# A minibinder for a Bacteroidota carboxypeptidase regulatory-like domain-containing protein

Target sequence: MKRSVYYFLFVLLLFLLSCQKYESQIKGKVTYIALDNSNAYPAFGAVMEKLLVKDDKTEKISAVSVDTNGNYLFEYVTAGQWKIKGTFTSGDTIYEGVSDLIQTNGEDVKTIDLILHFKDTIANE

Starting binder, 67 residues: NVNSSSMSSFKKAAIQALAKEIAKILKENKLEDDAEEVIKIFEKIFGNPRMTEYFKQLLYMYLLEDD

Here is the predicted structure of the unmutated complex.
């Protein structure tokens, strides 16, 4: 029996399994600057959009919500150029922010904090 | 289909090649607006959200690429 062959195949299999990696991640903290008092607060419930950037074009790929602590996470981000856009609504007031360009390599973790500023007011009439 | 949080290098390469060829077909036929339907078909066939997200990101990367 070729025990060396079985040992090699078993070690190779373990190596292949252990070489599995998560893709890049983009995460961070999101705050908004309240219009009425200029204080910063966690943007709980803000919608964060992951935007793919290529050759001066942009495409929304996915979205996640900001948690009660003001944090967001995009897992499984492929290598490339990205932006994140946050939108938060409080009453009739809309807050927005867009990150600078983010370069991912398919293995890194990018921590990108975002501050949302007044964008617009919803007309209720 | 197995719901797994990891993907082999072979699966990643295959998904990338598929995304590249599909993007080429969509561009050549001016069907870029059908990308979301293609992604839905991919998810229906493979039933794996992580594979689908990987495919979607690569598909749009090739769709947005200048020739």
């Amino acid at each position: 029996m070729k025990r060396s062959v079985y040992y090699f195949l078993f070690v190779l299999l373990l190596f292949l399994l252990s070489c599995q990696k998560y893709e890049s991640q983009i995460k961070g903290k999101v705050t908004y600057i309240a219009l009425d008092n200029s204080n910063a607060y966690p943007a709980f419930g803000a919608v964060m959009e992951k935007l793919l950037v290529k050759d001066d074009k942009t495409e929304k790929i996915s979205a996640v919500s900001v948690d009660t602590n003001g944090n967001y996470l995009f897992e499984y981000v492929t290598a490339g150029q990205w932006k994140i856009k946050g939108t938060f609504t409080s009453g009739d007031t809309i807050y927005e922010g867009v990150s600078d360009l983010i370069q991912t390599n398919g293995e890194d973790v990018k921590t990108i904090d975002l501050i949302l500023h007044f964008k617009d007011t919803i007309a209720n009439e | 289909n197995v719901n797994s949080s990891s993907m082999s290098s072979f699966k990643k390469a295959a998904i990338q090649a598929l995304a590249k060829e599909i993007a080429k077909i969509l561009k050549e036929n001016k069907l870029e607006d059908d990308a979301e339907e293609v992604i839905k078909i991919f998810e229906k066939i493979f039933g794996n959200p992580r594979m689908t997200e990987y495919f979607k990101q690569l598909l749009y990367m090739y769709l947005l690429e200048d020739d």

The site spans a target loop around Y22 and E23, strands bearing K50, L52, I61 and W82, and a loop carrying Y76 and T78. The binder lays its third helix across this surface, while its first helix reaches target E23 and its tail meets target K54, D55 and K57.

All structures and changes in binding described here are computed, not measured. Residues belong to the binder unless marked as the target's. Each variant is compared with the current lead, initially the starting design.

## R50->K + M61->Q + L64->M

In helix 3, R50 rests against target Y22 and Y76, M61 grazes target L52, and L64 sits among target L52, K54, K57 and E59. The predicted direction of binding is sharply downward. No reliable pose emerges, so the loss cannot be traced to a particular contact.

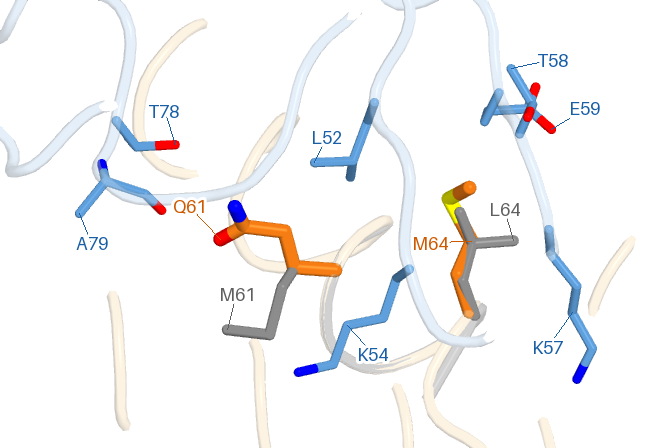
L64->M and M61->Q overlaid on the earlier pose, with old side chains gray, new ones orange and target residues, including L52, K54 and K57, blue. Each close-up shows one of several predicted models, with close polar atoms joined by dashes; only those that persist from model to model count as bonds in the text.

## K56->E + Q57->P + L64->G

K56 hydrogen-bonds to the backbone of target I61, Q57 to target K50, Y76 and T78, and L64 covers target L52. The affinity prediction is a steep decline from the current lead. The binder cannot be placed with confidence. Proline and glycine both tend to destabilize helices, so helix 3 itself may suffer.

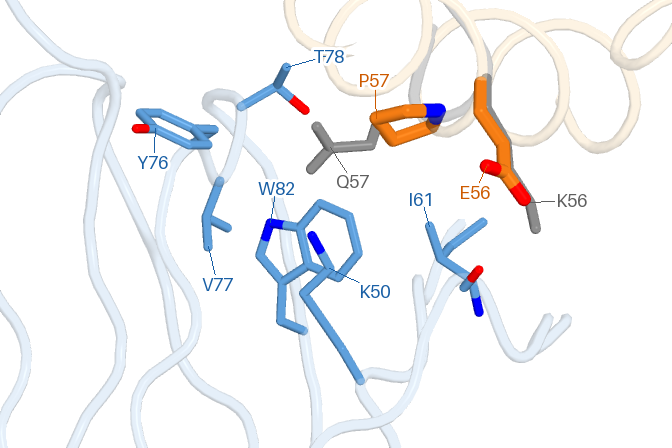
Q57->P and K56->E overlaid on the earlier pose, near target K50, I61 and T78.

## S6->P + S8->T + N48->S

S6, S8 and N48 lie in loops and make no lasting contact with the target. These swaps raise the predicted affinity, and the variant becomes the current lead.

In a shifted pose, P6 lies against target Q20 and Y22, and R50 gains a salt bridge to target E23. T8 and S48 stay clear. Proline may offer a stiffer loop and a nonpolar surface, though its effect is not isolated.

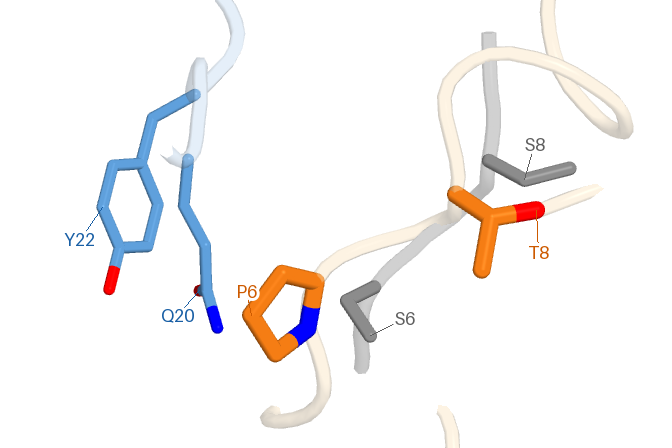
S6->P and S8->T, with target Q20 and Y22.

## K12->F + I39->V + Q57->D + D66->S

K12 pairs with target E23, I39 lies off the interface, Q57 hydrogen-bonds to target K50, and D66 pairs with target K57 while close to acidic target D55. Following these swaps, the binder is expected to bind more tightly, and it becomes the current lead.

The pose moves, and F12 rests on target Y22 and E23. D57 forms a salt bridge with target K50 and hydrogen-bonds to target T78, while S66 hydrogen-bonds to target D55. Better charge matching at 57 and less repulsion at 66 are plausible contributors.

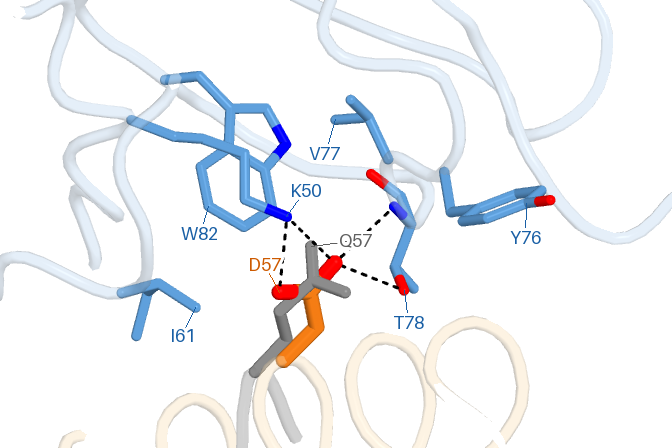
Q57->D amid target K50, T78 and W82.

## F12->R + D57->E + S66->K

F12 touches target Y22 and E23, D57 links target K50 and T78, and S66 bonds to target D55. According to the structural model, the swaps greatly decrease binding.

E57 keeps the aspartate's partners, but the pose shifts, R12 and K66 make only glancing contact, and R50 loses its salt bridge. The longer acid may displace the helix, or the new positive charges may fit poorly.

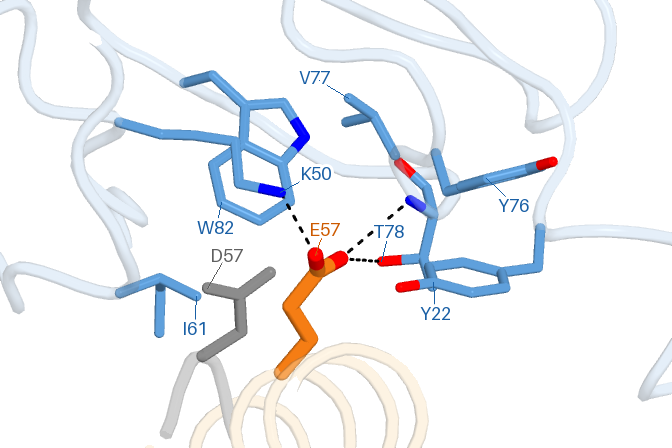
D57->E, with target K50, I61, T78 and W82.

## S5->G + Y54->R

S5, in the opening loop, brushes target S18, and Y54 in helix 3 leans on target T78. Predicted binding moves upward, and both swaps pass into the current lead.

G5 has no stable partner, while R54 hydrogen-bonds to the backbone of target Y22. A long, positive donor may suit this loop, which also carries acidic target E23, although glycine could contribute too.

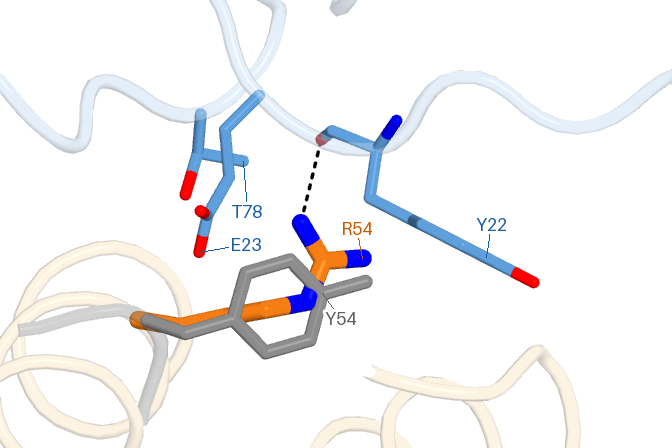
Y54->R beside target Y22, E23 and T78.

## L58->V + Y60->L + E65->P

L58 contacts target T78, Y60 lies over target E59 and I61, and E65 in the tail meets target K54. Computed affinity falls far below that of the current lead. No dependable pose is found. Smaller side chains on helix 3 may cover the target less well, and proline may constrain the tail.

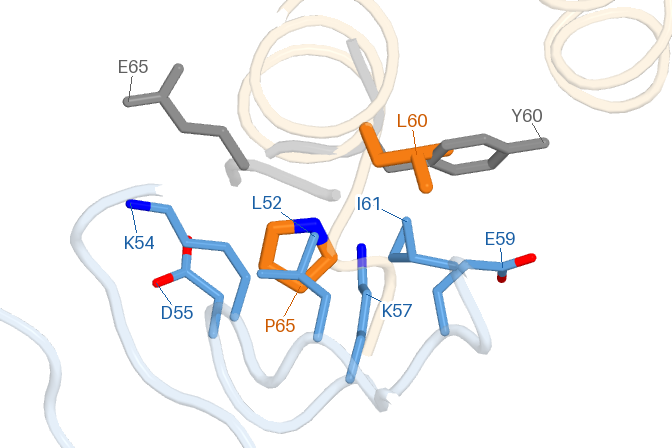
Y60->L and E65->P overlaid on the earlier pose, near target K54, E59 and I61.

## F10->Y + F12->I + Y60->H + L64->F

F10 has no regular partner at this stage, whereas F12 touches target Y22, Y60 target I61, and L64 target L52. The swaps lower modelled affinity severely. The binding geometry is too uncertain to show why, though reshaping several packing residues at once may spoil the fit.

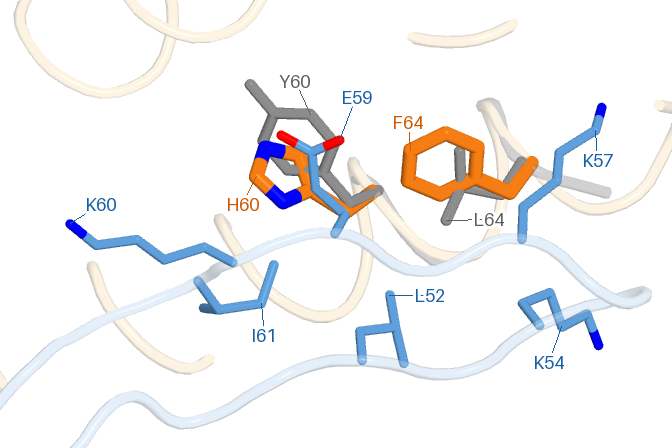
L64->F and Y60->H overlaid on the earlier pose, near target L52, E59 and I61.

## V2->Q + E53->V

V2 makes no lasting contact. E53, in helix 3, forms a salt bridge with target K50, hydrogen-bonds to target S62 and touches target Y76. After these swaps, the binder is expected to hold the target less tightly.

Q2 remains free, and V53 keeps only target Y76. The pose shifts and F12 leaves target E23. The lost polar contacts appear to go uncompensated in this variant.

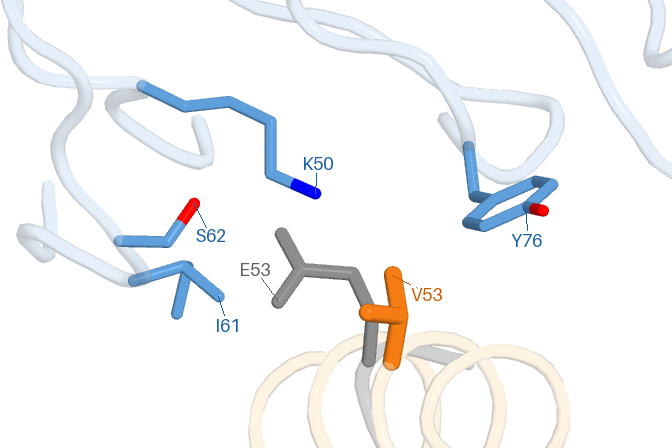
E53->V, with target K50, S62 and Y76.

## F10->M + E53->D + L58->F + Y60->N

F10 is unengaged, E53 pairs with target K50, L58 meets target T78, and Y60 covers target E59 and I61. In the model, these changes decrease binding drastically. Without a trustworthy pose the cause stays open, but every variant replacing Y60 has fared badly, which suggests that its large ring matters.

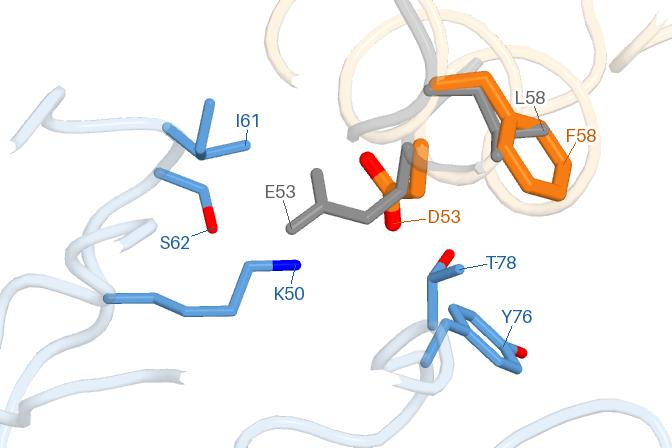
E53->D and L58->F overlaid on the earlier pose, near target K50, S62 and T78.

## T8->V + F12->D + R54->K

T8 has no steady partner, F12 lies on target Y22 and E23, and R54 bonds to the backbone of target Y22. Predicted binding shows no clear movement either way, and the current lead stays.

V8 now touches target Y22, and K54 keeps the backbone bond while adding a salt bridge to target E23. D12 puts a negative charge near that same glutamate. Gains and losses may cancel.

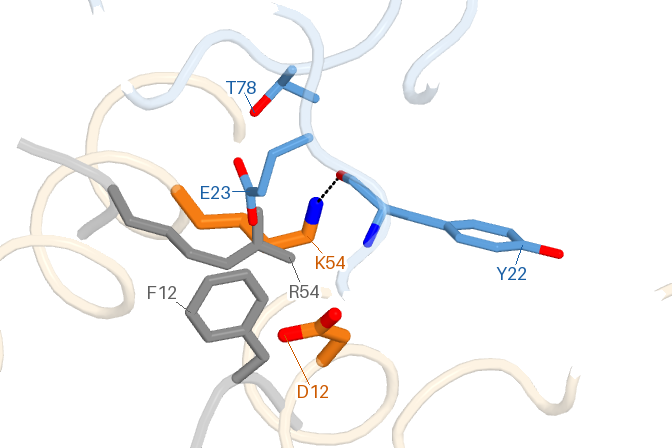
R54->K and F12->D beside target Y22 and E23.

## F12->G + K56->L + D57->N + S66->A

F12 contacts target Y22, K56 the backbone of target I61, D57 target K50 and T78, and S66 target D55. The affinity forecast is a large decline from the current lead. No convincing pose results. The swaps remove a ring, charges and a hydroxyl, so several parts of the interface probably weaken together.

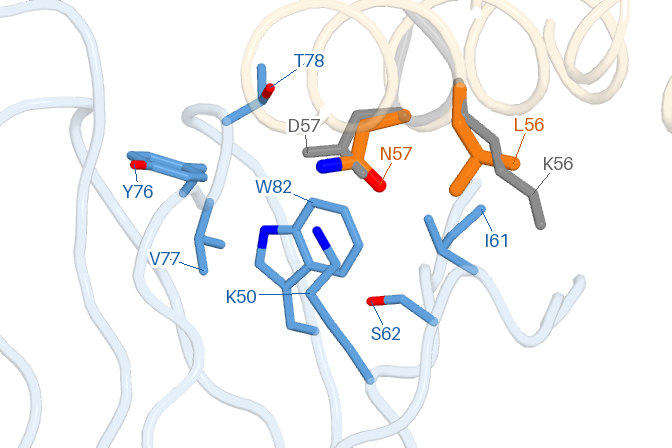
D57->N and K56->L overlaid on the earlier pose, near target K50, I61 and T78.

## F12->R + D57->Q + S66->D

Arginine replaces the ring on target Y22 and E23, while D57 and S66, partners of target K50 and D55 respectively, revert to their starting identities. This lowers predicted affinity sharply.

R12 still touches target Y22. Q57 offers target K50 a hydrogen bond in place of a salt bridge, D66 again approaches acidic target D55, and M61 loses its packing. Poorer charge matching is a likely factor, even though D66 pairs with target K57.

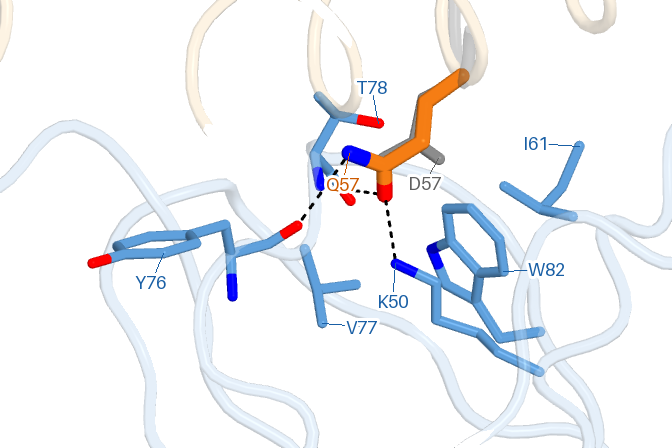
D57->Q amid target K50, Y76, T78 and W82.

## P49->K + E53->V

P49, at the start of helix 3, makes no sustained contact, while E53 engages target K50, S62 and Y76. With both replaced, the binder is predicted to bind less tightly.

K49 only skims target Y76, and V53 rests against it. R54 gains a salt bridge to target E23, apparently too little to make up for what is lost.

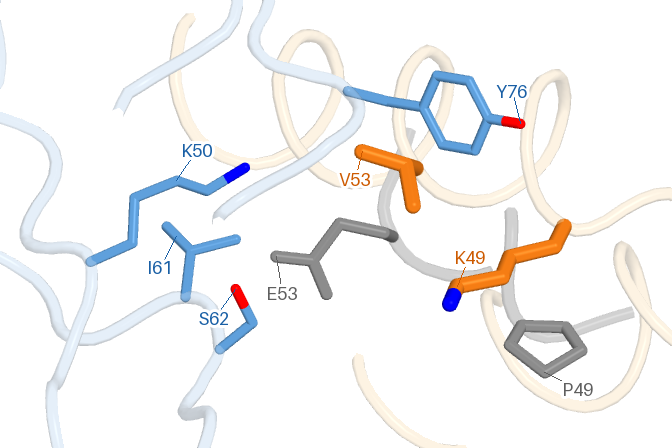
E53->V and P49->K, with target K50, S62 and Y76.

## R50->Q + R54->I + E65->D

R50 pairs with target E23, R54 bonds to the backbone of target Y22, and E65 touches target K54. The model indicates that these swaps decrease binding.

Q50 reduces the salt bridge to a hydrogen bond, I54 lies against target Y76 and T78, and D65 comes close to target D55. Less positive charge near one target acid and more negative charge near another could explain the decline.

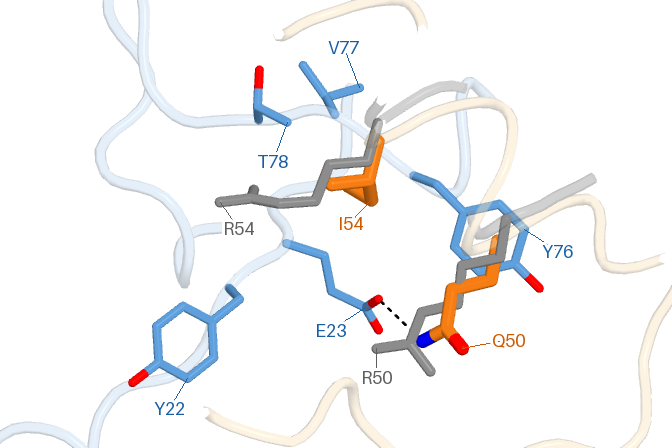
R54->I and R50->Q near target E23, Y76 and T78.

## K11->Q + E37->D + E53->V

K11 in helix 1 and E37 in helix 2 lack stable target contacts, while E53 engages target K50, S62 and Y76. The computed direction of binding is upward, making this variant the current lead.

V53 again keeps only target Y76, and Q11 and D37 remain unengaged. Elsewhere, P6 settles against target Q20 and Y22, M7 forms a backbone hydrogen bond with target K21, and E36 no longer sits near acidic target E59. Since E53->V also appears in weaker variants, its companions seem to matter, though the contacts do not reveal how they act.

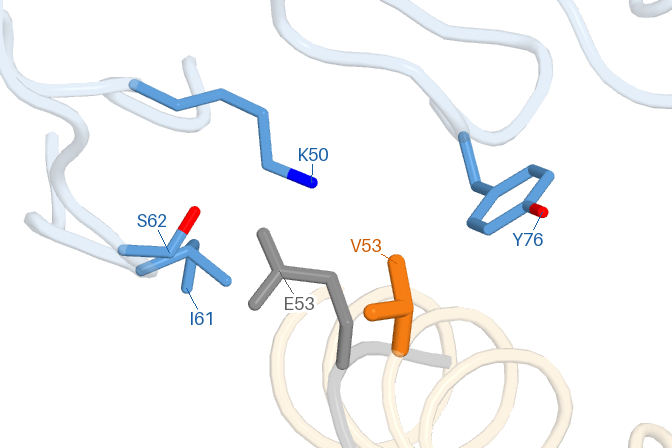
E53->V near target K50, I61, S62 and Y76.

## P6->S + V53->E + S66->D

These swaps restore starting residues where P6 touches target Q20 and Y22, V53 target Y76, and S66 target D55. Estimated affinity declines steeply from the current lead.

E53 recovers its polar partners, but S6 disengages, M7 and S9 lose backbone bonds to target K21 and C19, and D66 sits near target D55. Loosening of the binder's N-terminal segment and renewed repulsion may outweigh the regained contacts.

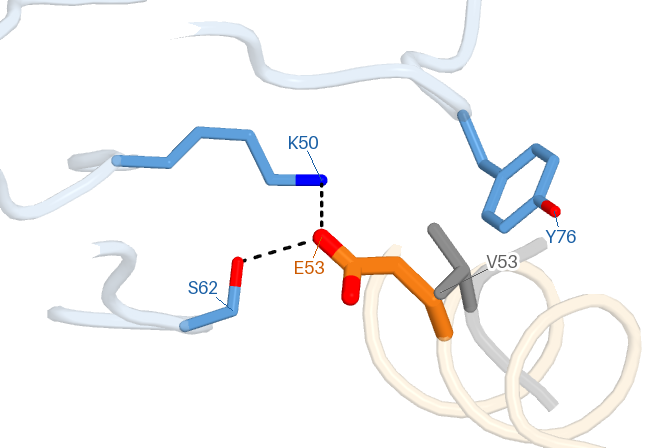
V53->E, with target K50, S62 and Y76.

## P6->V + S9->L + K56->R

P6 lies against target Q20 and Y22, S9 in helix 1 hydrogen-bonds to the backbone of target C19, and K56 to that of target I61. Following these swaps, the binder is expected to bind far less tightly, so the current lead stands.

The pose shifts. V6 merely grazes target S18, L9 rests on target Y22, and R56 touches target I61 without the hydrogen bond. M7 also loses target K21. Nonpolar bulk seems a poor substitute for these bonds to the target's backbone.

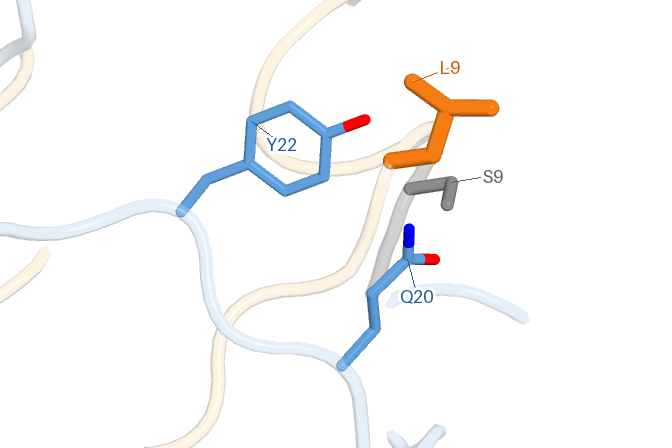
S9->L near target Q20 and Y22, with the old binder overlaid on the new pose.

## The resulting design and what the target favors

The best design overall is the K11->Q + E37->D + E53->V variant, predicted to bind far better than the start. It also inherits S6->P + S8->T + N48->S, K12->F + I39->V + Q57->D + D66->S, and S5->G + Y54->R.

Final sequence: NVNSGPMTSFQFAAIQALAKEIAKILKENKLEDDAEDVVKIFEKIFGSPRMTVRFKDLLYMYLLESD

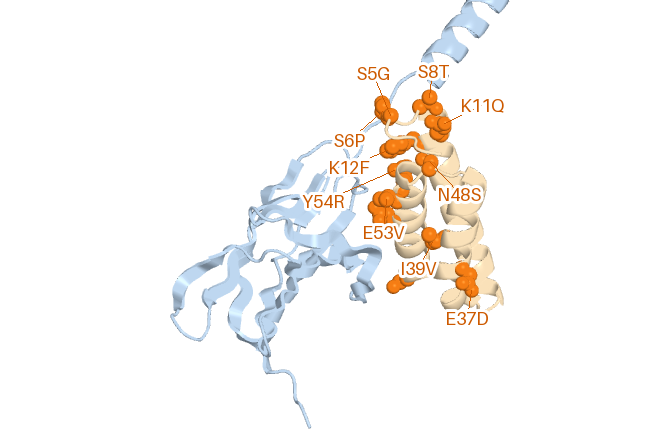
The final complex, with the target pale blue, the binder pale orange and side chains that differ from the start as orange spheres.

Because the swaps come in groups, preferences at single positions are inferences. Along helix 3, the predictions favor a short acid at 57 for target K50 and T78, arginine at 50 for target E23, a positive residue at 54, and lysine at 56 for the backbone of target I61. L58, Y60, M61 and L64 supply aromatic and aliphatic packing over target T78, I61 and L52. Valine at 53 is acceptable in some settings only.

Near the N terminus, they favor proline at 6 and phenylalanine at 12 against target Y22, with M7 and a small, polar S9 bonding to the target's backbone. F12 can be given up when other contacts appear to compensate. In the tail, they favor a neutral hydrogen-bonding residue at 66 beside target D55.

The predictions disfavor variants that put helix breakers within helix 3, replace Y60 or L64, lengthen or neutralize D57, or place arginine at 12 or a charge at 66.